# Side-chain replacements in a nanobody designed against a Desulfovibrio integrase

The target is a tyrosine-type recombinase/integrase from Desulfovibrio, possibly a single domain of the full protein. The site lies at the N-terminus of the chain shown, where a short loop leads into a helix with acidic, amide and leucine side chains. The binder is a 113-residue nanobody (VHH). All structures and binding effects described here are computed, not measured.

Target sequence: MTLNDAFDLYQQLVLSSSSKRGITTETGRWQHHIAPFLGNFPLEEIRNLQIIQLKRKVEMKNLSPQSVYHCLSLVRRVLRRAVEWELYPGPVPVFRMPQFDNRRLRFLSEPEAAFLLQTLGTRSELWRDIAVFALHTGMRASEIYHLMPSHIDINHRFVRVYDTKNSLNRSIPLN

Starting nanobody: QVQLVESGGGLVQPGRSLRLSCAASGYTLEGSTVAWYRQAPGKQRELVASILRGDSTYYADSVKGRFTISRDNGKNTVYLQMNSLKPEDTAVYYCNVYPGNYWGQGTQVTVSS

Predicted complex (target, then binder):
């Protein structure tokens, strides 16, 4: 019984009640990041070292800590189900999950909005106008930054300016 | 481009047998995971049997010992041999494959006196 076999049963018994998009996302994550390294391993050969090596391999792809977390979480869920279904005795390996920040649920303050609009004005009048509209409709800070195209690079500059004041937190400061 | 065509369904008496076939085009079944699901009226679709990439098999408890899943790689076809059929086996039977999550259109099986 390989890890791919366990994942296929996981898809059939667990993911079968999920949305089509949810199944596609989990399947794509498995095929691109997990299967190439661990997919053909027998379940009993997947130990703490293999999980450490998987984490390193996924991190080397420059994926976000959130994406690394989701890859590791998926493998852990599959292995826990495999033990539950008596496909192998376990034990399930130890997973050291990456830390990441999802505190993107605040609104921009007036000084932060002014800084954003000034910065966009030096790069793109179109995206400055889109940001003005988004601010008037009450969008949250993280929603506004996710509208911006990556080639504008405004999120990186804005985060770097405020990061120097909060070494442990990577949020835009609230008033 | 991928097509899965189920066949072999029909109306049979309790205790009789049927063999379902799932033939694939545009997709190679050898080395893939192939499953049979069924859905009875008013019920959720359920996994019946699966043949995994390494040819290990899984069966739902309700069909263990009565149903057998197998593949013929030369014909690019997977079979479900259904023996000792019961009225509760009445359903539409669907073939499914991984990777890709492709489905066939289903074949009706009716077990009735």
């Amino acid at each position: 019984m390989t890890l791919n076999d366990a994942f296929d049963l996981y898809q059939q018994l667990v993911l079968s009640s999920s949305s089509k998009r949810g199944i596609t996302t989990e399947t794509g994550r498995w095929q691109h990041h997990i299967a190439p390294f661990l997919g053909n391993f027998p379940l009993e050969e997947i130990r703490n070292l293999q999980i450490i090596q998987l984490k390193r391999k996924v991190e080397m792809k420059n994926l976000s800590p959130q994406s690394v977390y989701h890859c590791l979480s998926l493998v852990r869920r599959v292995l826990r189900r495999a033990v539950e279904w008596e496909l192998y005795p376990g034990p399930v390996p130890v997973f050291r999950m990456p830390q990441f920040d999802n505190r993107r649920l605040r609104f921009l303050s007036e000084p932060e909005a002014a800084f954003l609009l000034q910065t966009l004005g030096t790069r793109s009048e179109l995206w400055r106008d889109i940001a003005v509209f988004a601010l008037h409709t009450g969008m949250r800070a993280s929603e506004i930054y996710h509208l911006m195209p990556s080639h504008i690079d405004i999120n990186h500059r804005f985060v770097r300016v405020y990061d120097t004041k909060n070494s442990l937190n990577r949020s835009i400061p609230l008033n | 481009q991928v097509q899965l065509v189920e066949s072999g369904g029909g109306l049979v008496q309790p205790g009789r047998s049927l063999r379902l076939s799932c033939a694939a085009s545009g997709y190679t079944l050898e080395g893939s995971t192939v499953a049979w699901y069924r859905q009875a009226p008013g019920k959720q679709r359920e996994l019946v049997a699966s043949i995994l990439r390494g040819d290990s098999t899984y069966y739902a408890d309700s069909v263990k010992g009565r149903f057998t899943i197998s593949r013929d790689n030369g014909k690019n076809t997977v079979y479900l041999q259904m023996n000792s059929l019961k009225p509760e086996d009445t359903a539409v039977y669907y073939c499914n494959v991984y990777p890709g999550n492709y489905w066939g259109q289903g074949t009706q099986v009716t077990v009735s006196s």

Numbering is sequential along each chain and follows no antibody scheme. The site comprises target Met1 and Thr2 in the loop, and Asn4, Asp5, Asp8, Leu9, Gln11, Gln12 and Leu13 in the helix. The nanobody meets it with Thr33 of CDR1, Ser50, Leu52, Arg53 and Tyr58 of CDR2, Tyr98 of CDR3, and the framework residues Tyr37 and Leu47.

Every replacement is in the nanobody. Each variant is built on and compared with the working design, the best so far, which at first is the starting sequence.

## 1. Ala35→Ser + Ser50→Tyr

Ala35 in CDR1 only grazes target Gln12, while Ser50 in CDR2 hydrogen-bonds to it. The pair of replacements is predicted to be severely damaging and is dropped. No reliable binding mode emerges. A tyrosine ring may be too large for the space beside Gln12, but the two effects cannot be separated.

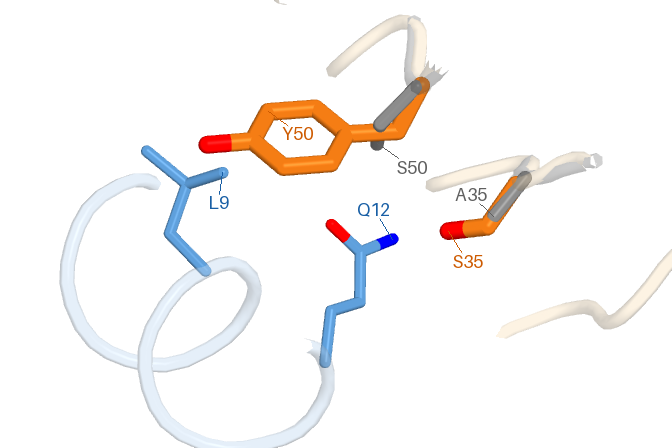
Ser50→Tyr + Ala35→Ser near target Leu9 and Gln12, overlaid on the earlier design's pose, with old side chains in gray, new ones in orange and target residues in blue. The close-ups each come from a single predicted structure, whose polar contacts are dashed; some don't hold up in repeat predictions, and the text doesn't count them.

## 2. Tyr98→His

Tyr98 in CDR3 rests against target Gln11. Histidine is predicted to be tolerated, with essentially no change, so the working design keeps tyrosine. The smaller ring preserves the packing and adds a hydrogen bond to Gln11. That bond may gain little because the glutamine amide can bond to water just as well.

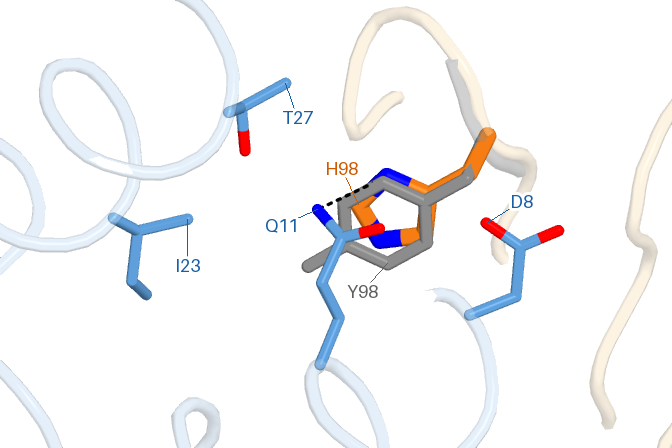
Tyr98→His with target Asp8, Gln11, Ile23 and Thr27.

## 3. Arg53→Asn + Tyr98→Lys

Arg53 in CDR2 lies against target Asn4 and forms a salt bridge with Asp8, and Tyr98 contacts Gln11. This variant comes out far behind in the prediction and is discarded. The model cannot place it with confidence. Asparagine cannot form the salt bridge and lysine offers Gln11 no ring, so either could contribute.

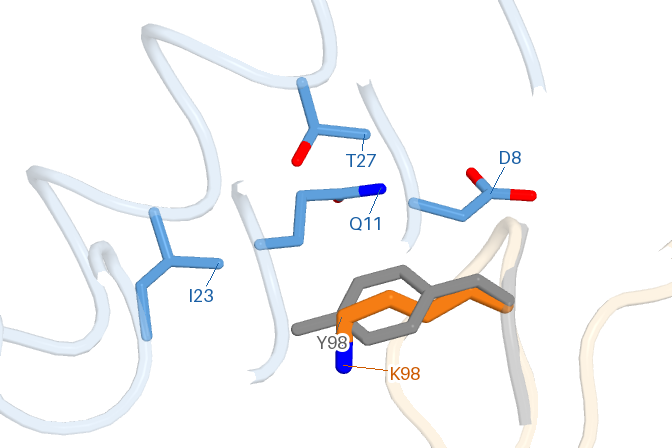
Tyr98→Lys, overlaid on the earlier pose, with target Asp8, Gln11, Ile23 and Thr27.

## 4. Arg53→Gln

Arg53, the partner of target Asn4 and Asp8, is here replaced alone. Glutamine is computed to be highly unfavorable, and arginine stays. The variant has no well-defined pose. Glutamine can donate hydrogen bonds but is shorter and neutral, which suggests that this acidic part of the helix needs arginine's charge, its reach or both.

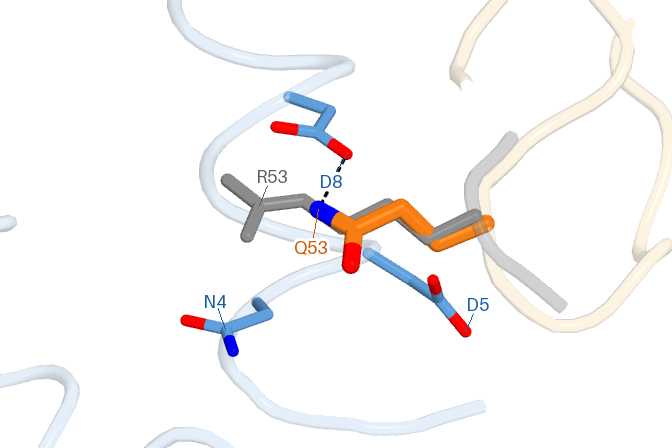
Arg53→Gln with target Asn4, Asp5 and Asp8.

## 5. Thr33→Asn

Thr33 in CDR1 both hydrogen-bonds to target Asp8 and packs against it. The prediction puts the asparagine variant far behind, and it is not kept. Its placement on the target is uncertain. Although asparagine is also polar, it holds its donor farther from the backbone and lacks threonine's methyl group, so it probably cannot reproduce the close fit.

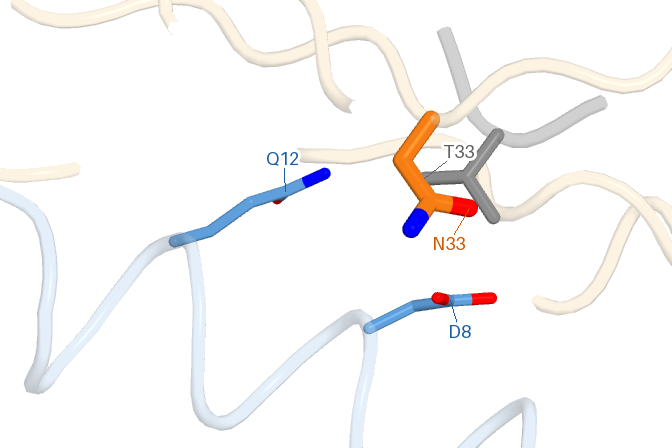
Thr33→Asn with target Asp8 and Gln12.

## 6. Tyr58→Pro

Tyr58 in CDR2 covers target Leu9 and Leu13. Proline is computed to be unfavorable, leaving the working design unchanged.

Pro58 still touches Leu9 but does not reach Leu13, and nanobody Leu52 loses its own contact with Leu9. Elsewhere, Arg53 gains packing against Asp8, and the Gly54 backbone gains a hydrogen bond to Asp5. These additions apparently do not make up for the reduced cover of the two nonpolar leucines.

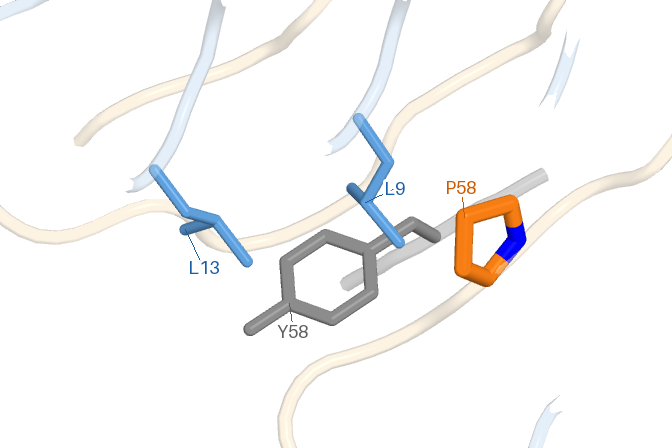
Tyr58→Pro with target Leu9 and Leu13.

## 7. Arg53→Tyr + Tyr98→His

Arg53 contacts target Asn4 and pairs with Asp8, while Tyr98 leans on Gln11. Together the replacements are predicted to be strongly damaging, and neither is adopted. No dependable complex is obtained. Because His98 alone is tolerated in variant 2, suspicion falls on Tyr53, which has no positive charge to offer Asp8.

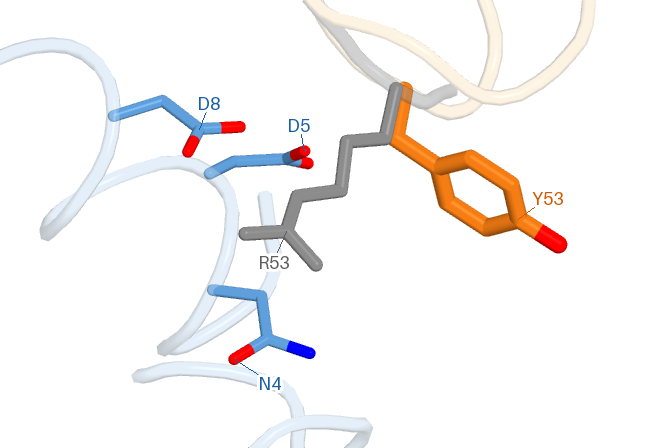
Arg53→Tyr with target Asn4, Asp5 and Asp8.

## 8. Gly54→Asp + Tyr98→Phe

Gly54 in CDR2 makes only marginal contact with target Asp5, and Tyr98 sits against Gln11. The combination is computed to be very unfavorable and is set aside. The model settles on no clear pose. Asp54 would bring a negative charge close to Asp5, making repulsion plausible, although the loss of the Tyr98 hydroxyl cannot be excluded as a cause.

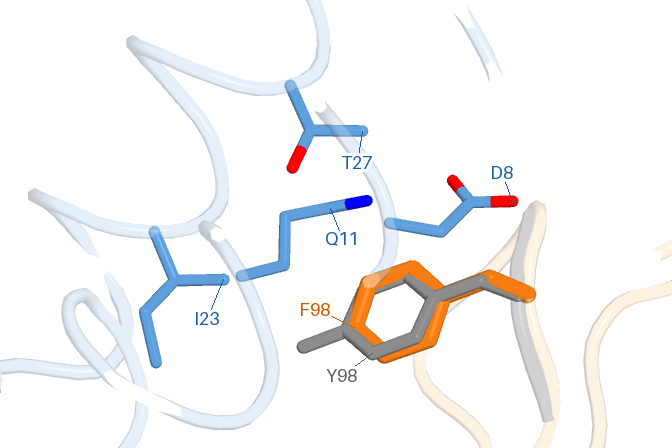
Tyr98→Phe, overlaid on the earlier pose, with target Asp8, Gln11, Ile23 and Thr27.

## 9. Ser50→Tyr + Arg53→Asn

Ser50 supplies a hydrogen bond to target Gln12, and Arg53 supplies the Asp8 salt bridge and the Asn4 contact. The variant falls far behind in the prediction and goes no further. It lacks a credible binding mode. Crowding near Gln12 and loss of the charge pair are both reasonable explanations, and neither replacement is isolated.

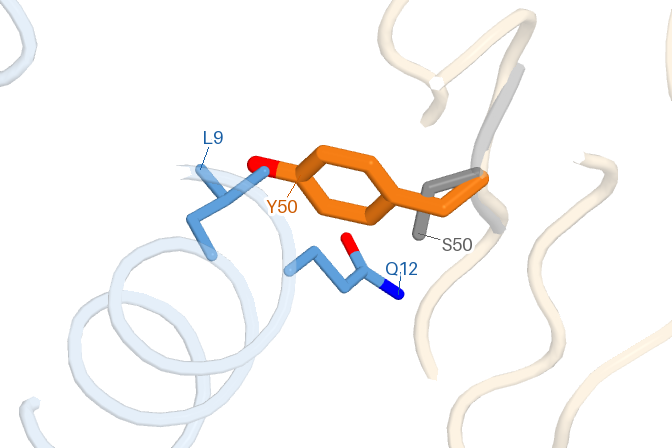
Ser50→Tyr, overlaid on the earlier pose, with target Leu9 and Gln12.

## 10. Leu52→Phe + Tyr98→His

Leu52 in CDR2 nestles among target Met1, Asp5 and Leu9, and Tyr98 contacts Gln11. This pair is predicted to be advantageous, and both replacements enter the working design.

Phe52 keeps all three of leucine's contacts and adds one with Asp8, whereas His98 now only brushes Gln11. The broader ring may fill the surface between Met1 and Leu9 more completely. That reading agrees with the neutral result for His98 alone, but Phe52 is not tested separately, so the gain belongs to the pair.

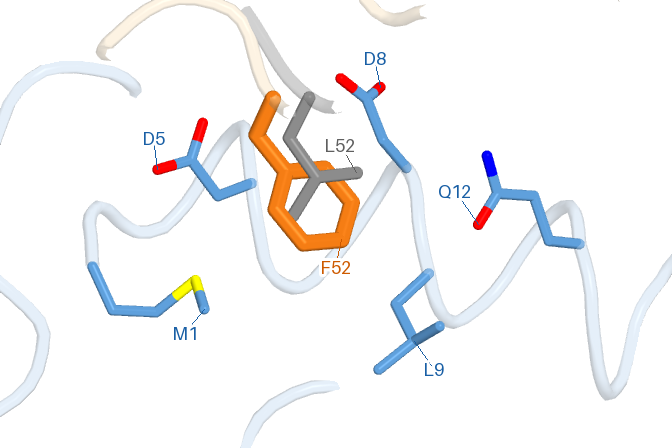
Leu52→Phe with target Met1, Asp5, Asp8, Leu9 and Gln12.

## 11. Gly54→Thr

Gly54 has no side chain and scarcely reaches target Asp5. Threonine comes out ahead in the prediction and is carried forward. Thr54 hydrogen-bonds to Asp5 and packs against it. A neutral hydroxyl is a good donor for a carboxylate, so the replacement probably adds a useful contact without the repulsion suspected for aspartate in variant 8.

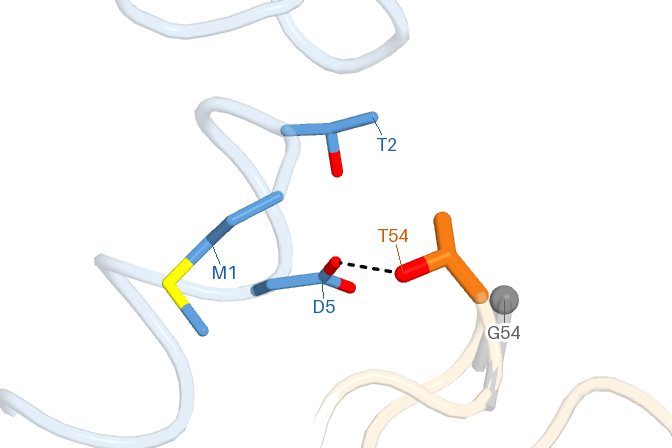
Gly54→Thr with target Met1, Thr2 and Asp5.

## 12. Ala35→His

Ala35 lies just within reach of target Gln12. Histidine is predicted to be severely damaging, and alanine is retained. No trustworthy pose results. The slight original contact does not explain so large a loss, but there may simply be no room for a ring between the nanobody and the helix.

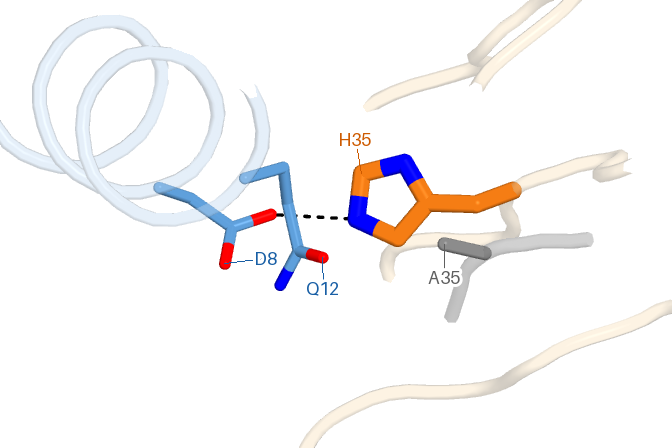
Ala35→His with target Asp8 and Gln12.

## 13. Tyr58→Ser

The Tyr58 ring lies across target Leu9 and Leu13. With serine, the design is computed to be far less favorable, so tyrosine remains. The binding mode is no longer well defined. As with proline, a smaller residue probably leaves the leucines exposed, and serine offers almost no nonpolar surface in return.

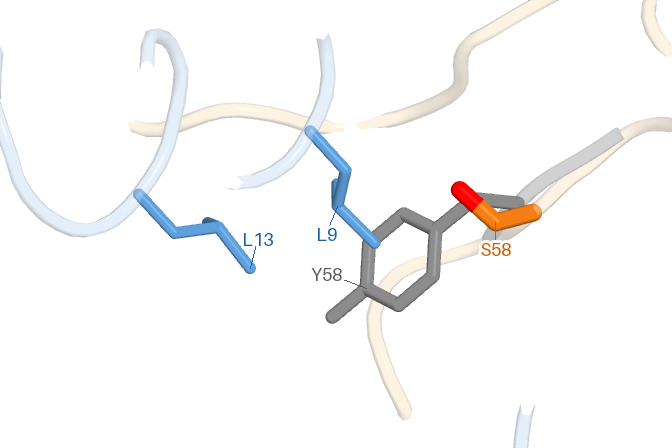
Tyr58→Ser, overlaid on the earlier pose, with target Leu9 and Leu13.

## 14. Ser32→Val

Ser32 in CDR1 has no persistent contact with the target. Valine is computed to be favorable and joins the working design. It makes no stable contact either, so the interface does not explain the gain. The branched side chain might steady the loop that carries neighboring Thr33, but this is conjecture.

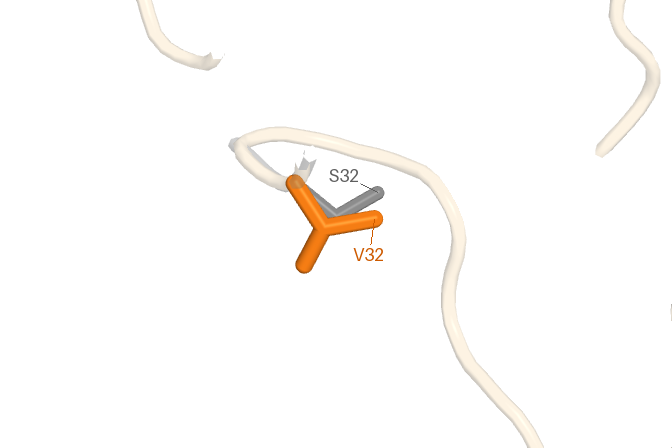
Ser32→Val, with no target residue close enough to be drawn.

## 15. Ser50→Asn + Ser56→Phe

Ser50 hydrogen-bonds to target Gln12, and Ser56 in CDR2 lightly touches Met1 and Asp5. The double replacement comes out far behind in the prediction and is not retained.

Asn50 keeps a hydrogen bond to Gln12, and Phe56 packs against Met1. However, Phe52 loses its contact with Asp8, and a hydrogen bond that the working design makes from the Arg53 backbone to Asp5 disappears. One or both of the larger side chains may displace CDR2 from the helix.

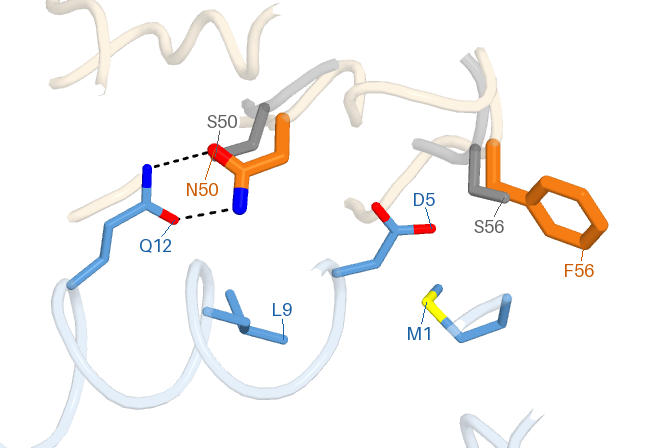
Ser50→Asn + Ser56→Phe with target Met1, Asp5, Leu9 and Gln12.

## 16. Arg53→Tyr

In the working design, Arg53 contacts target Asn4, bonds to Asp5 through its backbone and forms the salt bridge with Asp8. Tyrosine alone is predicted to be strongly damaging and is rejected. The model finds no convincing arrangement. This supports the suspicion from variant 7 and suggests that a large side chain with a hydroxyl cannot stand in for the charge pair.

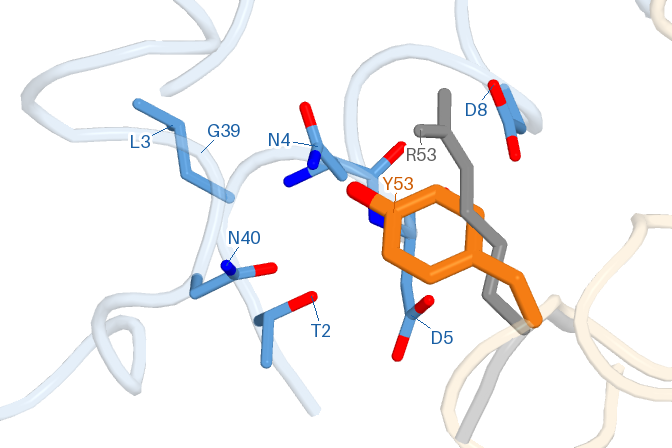
Arg53→Tyr, overlaid on the earlier pose, with nearby target residues including Asn4, Asp5 and Asp8.

## 17. Arg53→Val

This replacement acts on the same arginine, with its contacts to target Asn4, Asp5 and Asp8. Valine is computed to be highly unfavorable, and the working design stands. The pose is again unresolved. Valine could in principle keep the backbone hydrogen bond, so the loss points to the missing long, positively charged side chain.

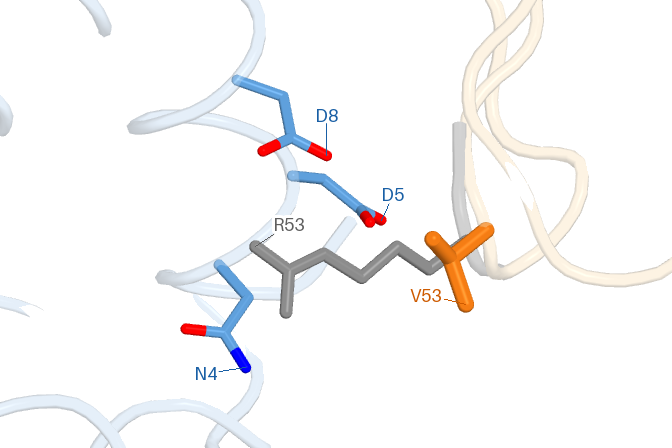
Arg53→Val with target Asn4, Asp5 and Asp8.

## The final design

The best design overall is variant 14, which carries Ser32→Val + Leu52→Phe + Gly54→Thr + Tyr98→His. It comes out far ahead of the starting nanobody in the prediction, and its interface is modelled with confidence.

Final nanobody: QVQLVESGGGLVQPGRSLRLSCAASGYTLEGVTVAWYRQAPGKQRELVASIFRTDSTYYADSVKGRFTISRDNGKNTVYLQMNSLKPEDTAVYYCNVHPGNYWGQGTQVTVSS

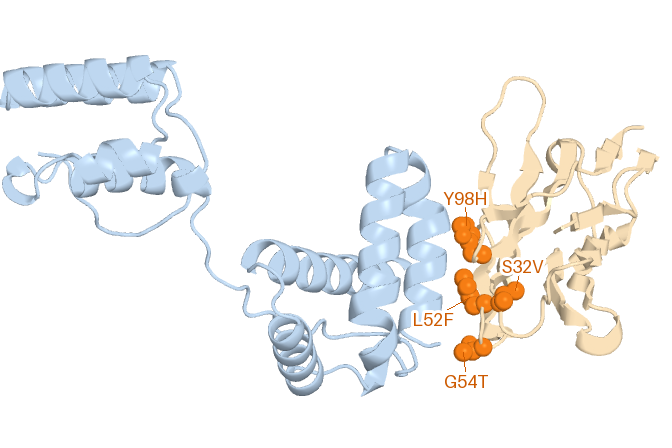
The whole final complex, with the target in pale blue, the nanobody in pale orange and the side chains that differ from the start as orange spheres.

## What the predictions favor at this site

CDR2 carries most of the modelled interface. Around target Asp5 and Asp8, the predictions favor a positive charge supported by compact hydroxyl side chains. Nanobody Arg53 pairs with Asp8, bonds to Asp5 through its backbone and rests on Asn4, while Thr33 bonds to Asp8 and Thr54 to Asp5.

On the nonpolar part of the site, they favor broad hydrophobic side chains. Phe52, adopted together with His98, spans target Met1, Asp5, Asp8 and Leu9. Tyr58 covers Leu9 in the final model, and framework Leu47 contacts Gln12 and Leu13. Near Gln12, small residues fare best, with Ser50 providing the hydrogen bond and Ala35 alongside. Position 98 accepts tyrosine or histidine, and Val32 is favored without a direct contact.

The predictions argue against neutral replacements for Arg53, asparagine at 33, a bulky residue at 35 and small residues at 58. Larger side chains at 50 and 56 and a negative charge at 54 also warrant caution, although that evidence comes only from paired replacements.